Designing a nanobody against Sedimentisphaera thioredoxin-1

A tryptophan sits on a helix of thioredoxin-1 from Sedimentisphaera, among small hydrophobic residues and charged side chains. This largely helical surface is the site for our binder, a nanobody. All structures and effects on binding described here come from computation, with no experiment behind them.

Target sequence: MNQESKATSIKELGSRIKNGTWLVMFAAEWSSPCMRQAEILEAVEDSLREMGLKTAQLSSENFPELAERWSILAYPTILIIRNGSVKCRLIGVQSAESIWKAADRINKKQN

Starting nanobody: EVQLVESGGGVVQPGGSLRLSCVASRITLRYYLMAWYRQTPGNQRDWLATIASDGLTRYADSVKGRFTVSRDNAKNTVYLQMNSLRPEDTALYYCRDLDYGYWGQGTLVTVSS

Predicted complex (target, then binder):
């Protein structure tokens, strides 16, 4: 049950990230910089959705294996992932414009 | 204290135009991502447009082609030019600084048929 549920959950997360373009923030709990980054991300979310991006926030405690696989060494870290491949990595607290322009640049790079 | 003040709202007929202004005090807008929203009674604020410090813009589908956001950094001002207005554009319009989350008090636009 536990091993089977864990494997299924990891597979489901990996499958979702492989579809489309995602902006994923890795955060540490109780971190003031991560809370600030989450507020900024919430503010730009509508504009990112208009570009076709989906957003997610992942805790290091809930997804330690994914954080290790993607080499997350600092928090907050934002990844922009297109069809399962990391296209951009933003380390530390990012301004709204920094996030927005990174997303716009990746969205315009088709093929 | 930081203030964003919207102005330029009013009553217009369908098909008409209005230009809204958002003037900032005690914050310099030239470095920030700015956005316009609108809100009807009982509803969430809807995002309309975003403009970057260098003038790059994005629009919601509902207003694309009819509304244009622009900025004049010398006047510390962001504009929303609204053309081909429809009754469903009737709303309270807000500008917002997306880094610090400041909102203005809004300016009312009424499009009466």
């Amino acid at each position: 049950m536990n091993q089977e549920s864990k494997a299924t959950s990891i597979k489901e997360l990996g499958s979702r990230i492989k579809n489309g373009t995602w902006l994923v923030m890795f955060a540490a709990e109780w971190s003031s910089p991560c809370m600030r980054q989450a507020e900024i991300l919430e503010a730009v979310e509508d504009s990112l959705r208009e570009m076709g991006l989906k957003t997610a926030q992942l805790s290091s405690e809930n997804f330690p294996e994914l954080a290790e696989r993607w080499s997350i060494l600092a928090y907050p870290t934002i990844l922009i992932i297109r069809n399962g491949s990391v296209k951009c990595r933003l380390i530390g607290v990012q301004s709204a414009e920094s996030i927005w322009k990174a997303a716009d640049r990746i969205n315009k790079k088709q093929n | 204290e930081v203030q964003l003040v919207e102005s330029g709202g009013g009553v217009v007929q369908p098909g008409g135009s209005l230009r809204l202004s958002c003037v900032a005090s005690r914050i310099t807008l030239r470095y920030y991502l700015m956005a316009w929203y609108r809100q009807t009674p009982g509803n969430q604020r809807d995002w309309l447009a975003t403009i970057a410090s260098d003038g790059l813009t994005r629009y919601a589908d509902s207003v694309k082609g009819r509304f244009t956001v622009s900025r004049d950094n010398a006047k510390n001002t962001v504009y929303l030019q609204m053309n081909s207005l429809r009754p469903e554009d009737t709303a309270l319009y807000y500008c917002r600084d997306l880094d610090y989350g400041y909102w203005g008090q809004g300016t009312l636009v009424t499009v009466s048929s």

Numbering is sequential along each chain rather than following an antibody scheme. Each mutant is made from, and compared with, the best design so far, called the incumbent.

1. L33A shortens a leucine in the binder's CDR1 that rests against target A96, E97 and W100. The change likely makes the nanobody a far looser binder than the incumbent. No reliable docking geometry emerges, so we can only infer that a methyl group leaves too much space unfilled.

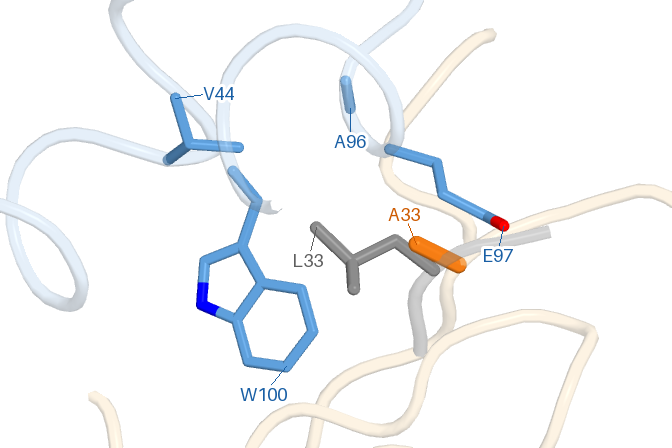
L33A near target A96, E97 and W100, with the old side chain gray, the new one orange and target residues blue. Here and below, any dashes link polar atoms that lie close in one sampled model; the text follows the consensus of the predictions, so the two can differ.

2. L33Y puts a phenol ring in place of the same leucine, beside target A96, E97 and W100. Against the target, this form is predicted to perform far worse than the incumbent. Its placement is uncertain, and the rigid ring may be too large for the space.

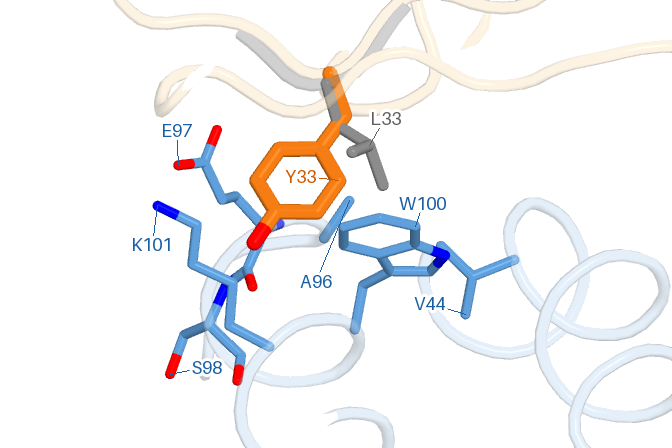
L33Y overlaid on the incumbent's pose, near target A96, E97 and W100.

3. L98N makes a polar residue of the CDR3 leucine that touches target A43 and V44. The binder carrying it is expected to underperform the incumbent. Asparagine keeps those neighbors, but an amide is probably a poor partner for their nonpolar side chains. Elsewhere, target E50 loses its salt bridge with binder K64 and gains a hydrogen bond to the backbone of binder D61.

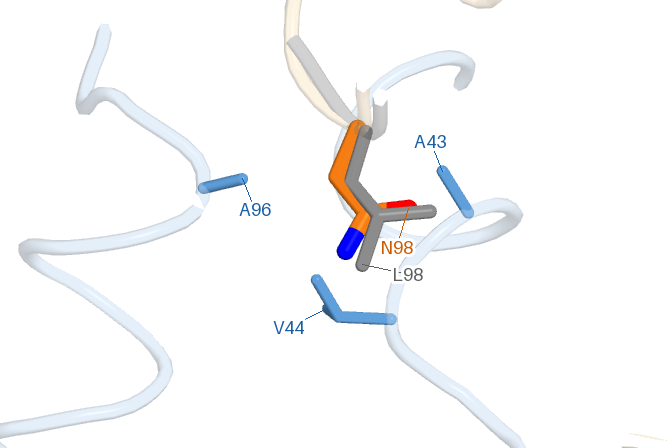
L98N beside target A43, V44 and A96.

4. L33V trims a carbon from the leucine lying against target A96, E97 and W100. This likely loosens binding greatly. Valine still meets A96 and E97 but falls short of W100, suggesting that reaching the tryptophan matters. A new contact between binder R96 and target A43 does not appear to compensate.

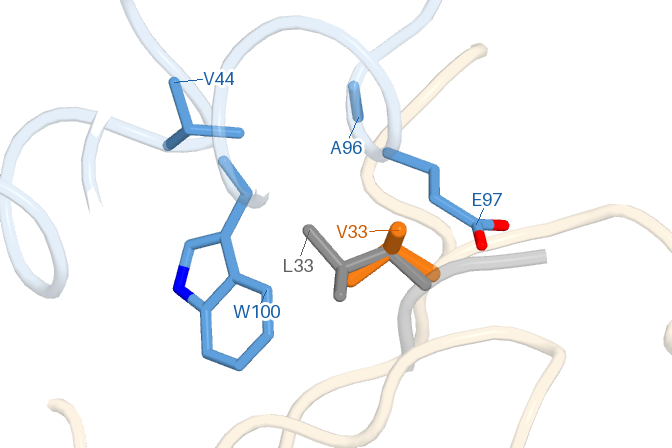
L33V with target A96, E97 and W100.

5. A52W greatly enlarges a CDR2 alanine that touches target E97 and W100. The modelled mutant performs far worse than the incumbent. It has no trustworthy bound arrangement, plausibly because an indole cannot fit where a methyl group already meets the target.

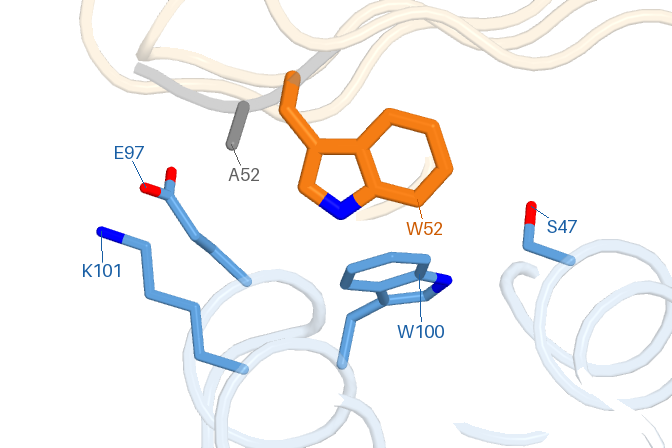
A52W near target E97, W100 and K101.

6. L33F offers a purely hydrophobic ring to leucine's partners, target A96, E97 and W100. This nanobody is predicted to underperform the incumbent by a wide margin. Phenylalanine keeps those contacts and adds target V44, while binder R96 reaches target A43. However, binder D99 loses its hydrogen bond and packing with target A96, and the salt bridge from binder K64 to target E50 disappears. The ring may make room for itself at the expense of other interactions.

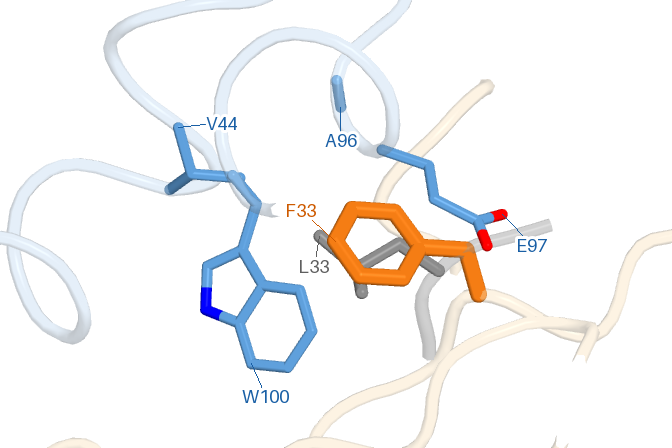
L33F among target V44, A96, E97 and W100.

7. L98I moves the branch point of the leucine that contacts target A43 and V44. The result is likely a looser binder than the incumbent. Isoleucine keeps those contacts and adds target A96. Binder R96 again meets target A43, and binder K64 again loses target E50. Since both asparagine and isoleucine fall short, this position may need leucine's shape as well as its hydrophobicity.

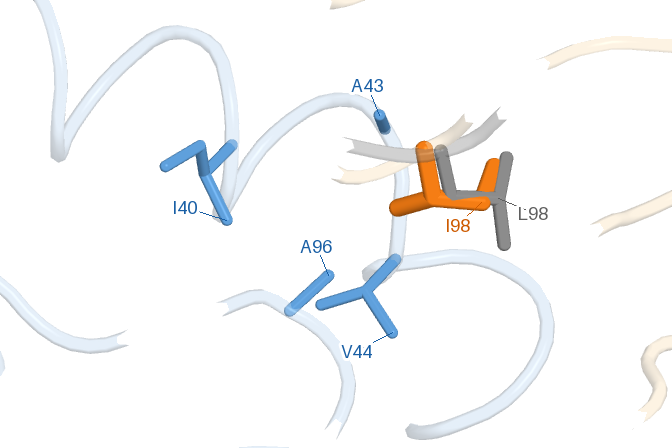
L98I with target I40, A43, V44 and A96.

8. L56M gives a longer, unbranched side chain to a CDR2 position that leans on target W100. Against the target, this form is computed to perform better than the incumbent, and it is carried forward. Methionine retains W100 and extends to target K101 and D104, probably because its flexible chain can follow the helix surface. Binder W47 also gains a hydrogen bond to target S47, and binder R96 touches target A43.

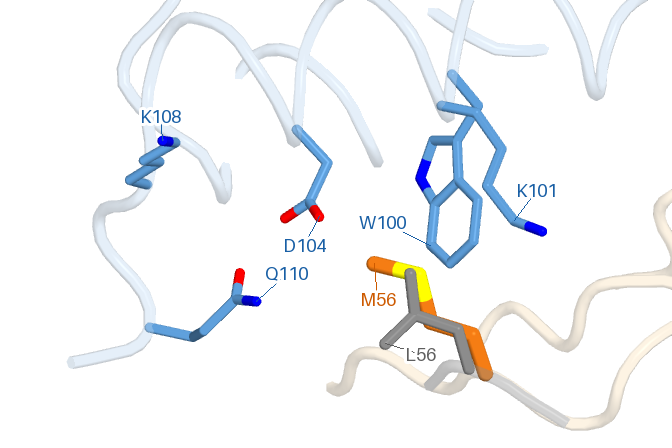
L56M beside target W100, K101 and D104.

9. A52T adds a methyl and a hydroxyl to the alanine next to target E97 and W100. The binder carrying it outperforms the incumbent in prediction, so A52T/L56M takes over. Threonine keeps both contacts and reaches target K101, although binder M56 loses target D104 and binder W47 loses its hydrogen bond to target S47. A small, partly polar side chain may fill the gap while suiting its charged neighbors.

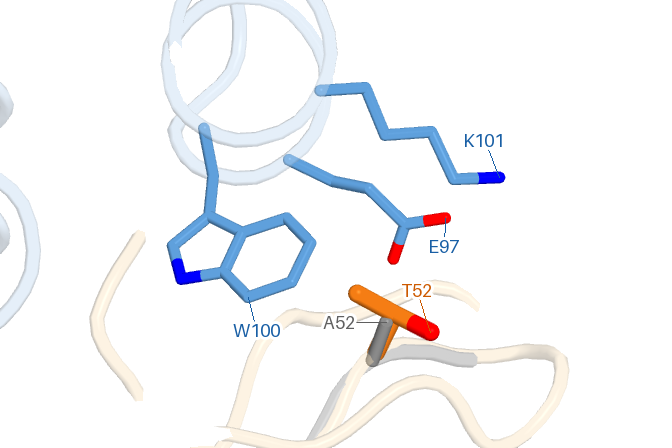
A52T against target E97, W100 and K101.

10. D99E lengthens a CDR3 aspartate that touches target S95 and A96, hydrogen bonds to the A96 backbone, and uses its own backbone to bond with target R36. Binding is likely neither tighter nor looser, and the incumbent stays. Glutamate preserves the hydrogen bonds and adds a salt bridge with R36, but no longer packs against A96. Binder R58 also gains a hydrogen bond to target N107. The gains and losses may cancel, and exposed salt bridges often contribute little.

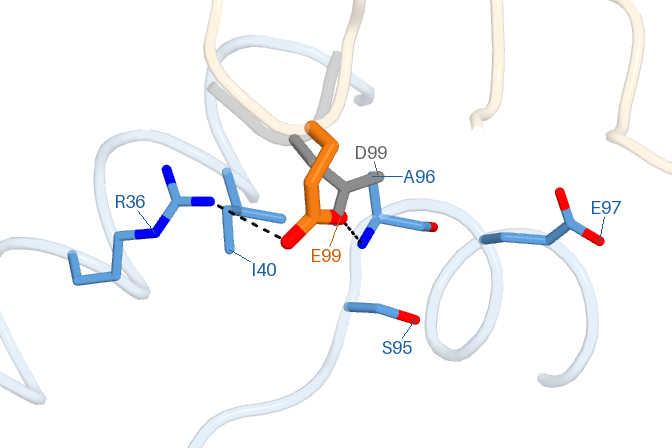
D99E near target R36, S95 and A96.

11. R58M removes the charge from a CDR2 arginine that, in the incumbent, forms salt bridges with target E50 and D104 and lies against M51 and W100. This form is predicted to perform on a par with the incumbent and is not kept. Methionine touches E50, M51 and W100 without any salt bridge, suggesting that nonpolar contact can stand in for the charge.

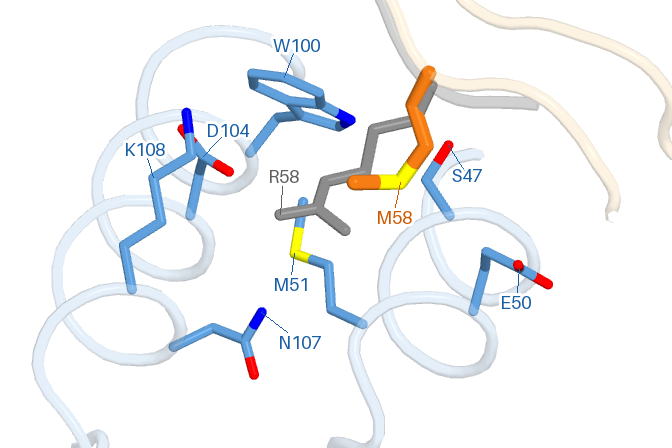
R58M with target E50, M51, W100 and D104.

12. D99Q substitutes a neutral amide for the aspartate that engages target R36, S95 and A96. The mutant is expected to match the incumbent, which remains in place. The hydrogen bonds to R36 and the A96 backbone survive, though packing against A96 is lost and binder Y100 parts from target R36. Hydrogen bonding thus seems more important here than negative charge.

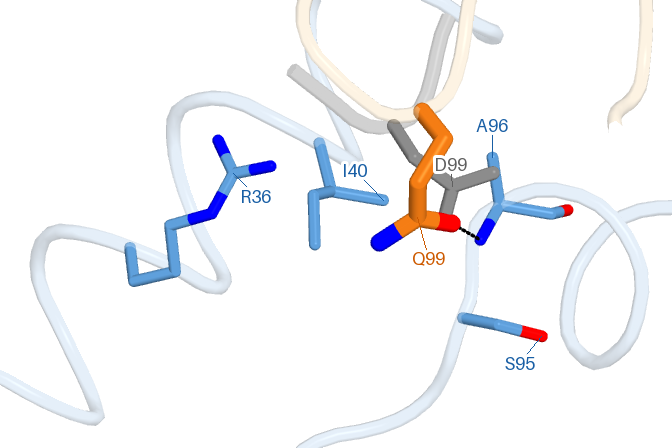
D99Q near target R36, S95 and A96.

13. R58L places a branched hydrocarbon where arginine pairs with target E50 and D104 and touches M51 and W100. This likely makes a tighter binder, and A52T/L56M/R58L becomes the incumbent. Leucine gives up the salt bridges and nestles against target S47, E50, M51 and W100. Because methionine only broke even, the gain probably reflects leucine's compact fit more than the removal of charge.

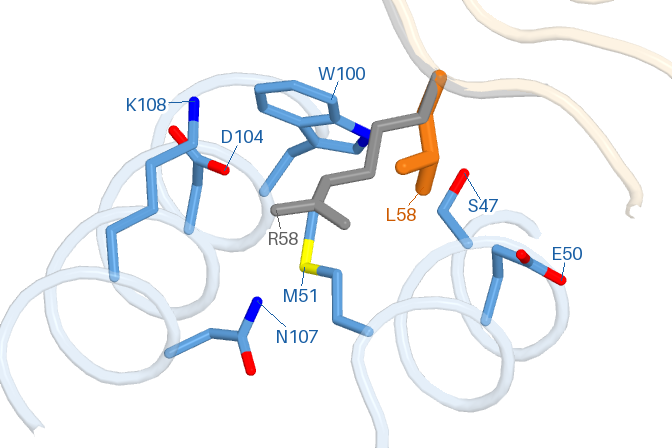
R58L among target S47, E50, M51 and W100.

14. T52V swaps a hydroxyl for a methyl on the threonine touching target E97, W100 and K101. The computed performance is far worse than the incumbent's, and the complex cannot be placed with confidence. The two residues are nearly the same size, so added hydrocarbon may be unwelcome beside these charges. Threonine shows no hydrogen bond to the target, however, and the contacts do not explain so large a drop.

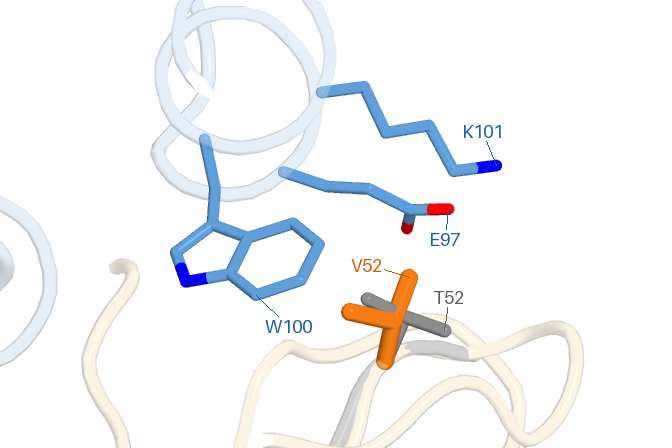
T52V beside target E97, W100 and K101.

15. D99I makes a hydrophobic residue of the aspartate that touches target S95 and hydrogen bonds with R36 and A96. This binder is predicted to underperform the incumbent severely and yields no dependable complex. Unlike aspartate, glutamate and glutamine, isoleucine has no side-chain group that can bond to the A96 backbone, which may account for the loss.

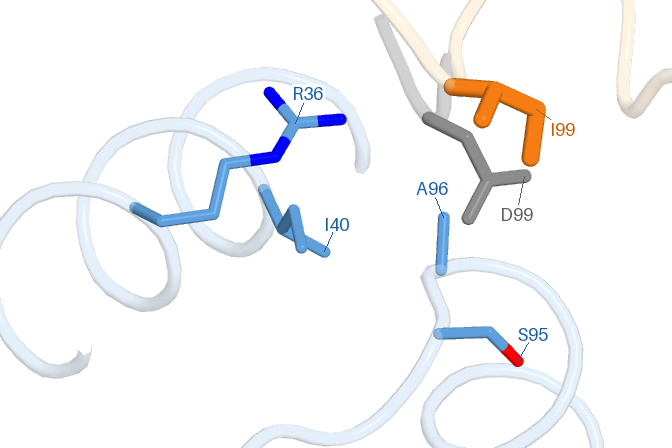
D99I near target R36, S95 and A96.

16. T52Y keeps a hydroxyl but mounts it on a ring, where threonine meets target E97, W100 and K101. Binding likely becomes far looser than the incumbent's. The bound geometry is unresolved, and as with tryptophan, crowding is a reasonable guess.

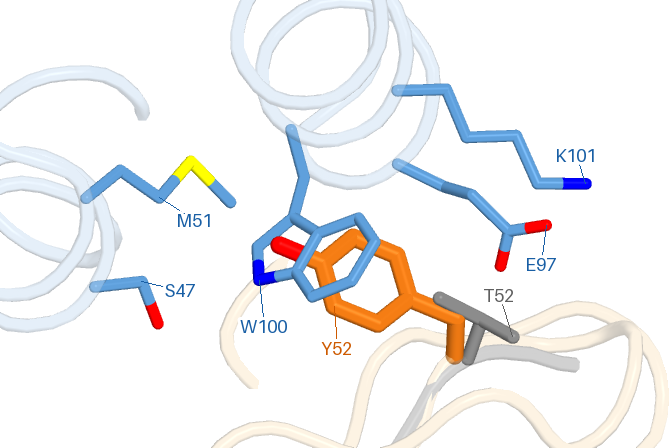
T52Y superimposed on the incumbent's pose, near target E97, W100 and K101.

17. L33K brings a positive charge to the leucine position next to target A96, E97 and W100. This form is predicted to perform far worse than the incumbent, with no credible binding mode. Lysine could in principle pair with E97, but it probably pays heavily for bringing a charge into a space suited to leucine.

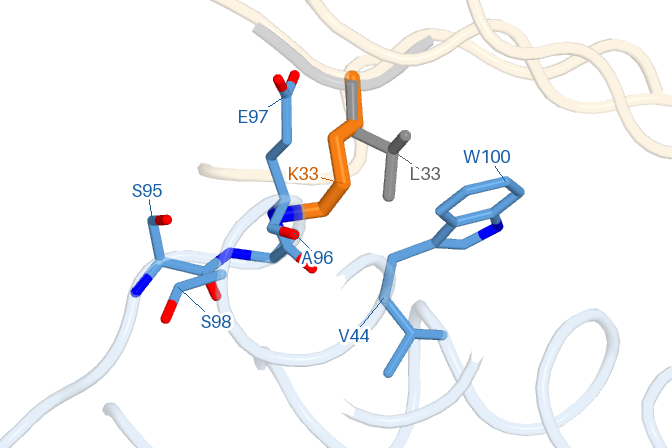
L33K overlaid on the incumbent's pose, near target A96, E97 and W100.

The best design overall is A52T/L56M/R58L. It is predicted to bind far better than the starting nanobody, and its interface is modelled with confidence.

Final nanobody: EVQLVESGGGVVQPGGSLRLSCVASRITLRYYLMAWYRQTPGNQRDWLATITSDGMTLYADSVKGRFTVSRDNAKNTVYLQMNSLRPEDTALYYCRDLDYGYWGQGTLVTVSS

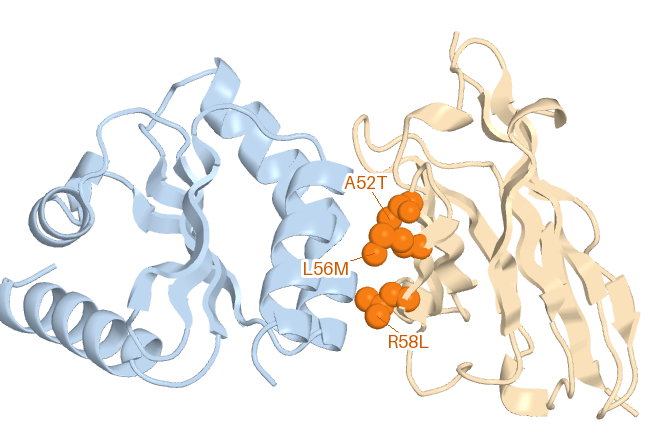
The whole final complex, with the target pale blue, the binder pale orange and the side chains changed by A52T/L56M/R58L as orange spheres.

For this target, the predictions favor close-fitting, nonaromatic side chains around its W100, which binder L33, T50, T52, M56 and L58 all touch. Position 33 is best left as leucine, since every smaller, aromatic or charged replacement tried is predicted to bind far worse. Position 52 favors threonine and accepts alanine. Flexible methionine suits position 56, and leucine at 58 is preferred even to a salt-bridging arginine.

In CDR3, the predictions favor leucine at 98, facing target A43, and a polar side chain at 99 that can hydrogen bond to the backbone of target A96, whether aspartate, glutamate or glutamine. Binder S53 hydrogen bonds with target E97, binder D54 and K64 pair with target K101 and E50, and binder W47 covers target D46, S47 and E50, but these positions are untested. The changes to avoid are rings at 33 or 52, valine at 52, asparagine or isoleucine at 98, and isoleucine at 99. In these models, added contacts or salt bridges are no guarantee of tighter binding, and the fit of each side chain appears to matter more.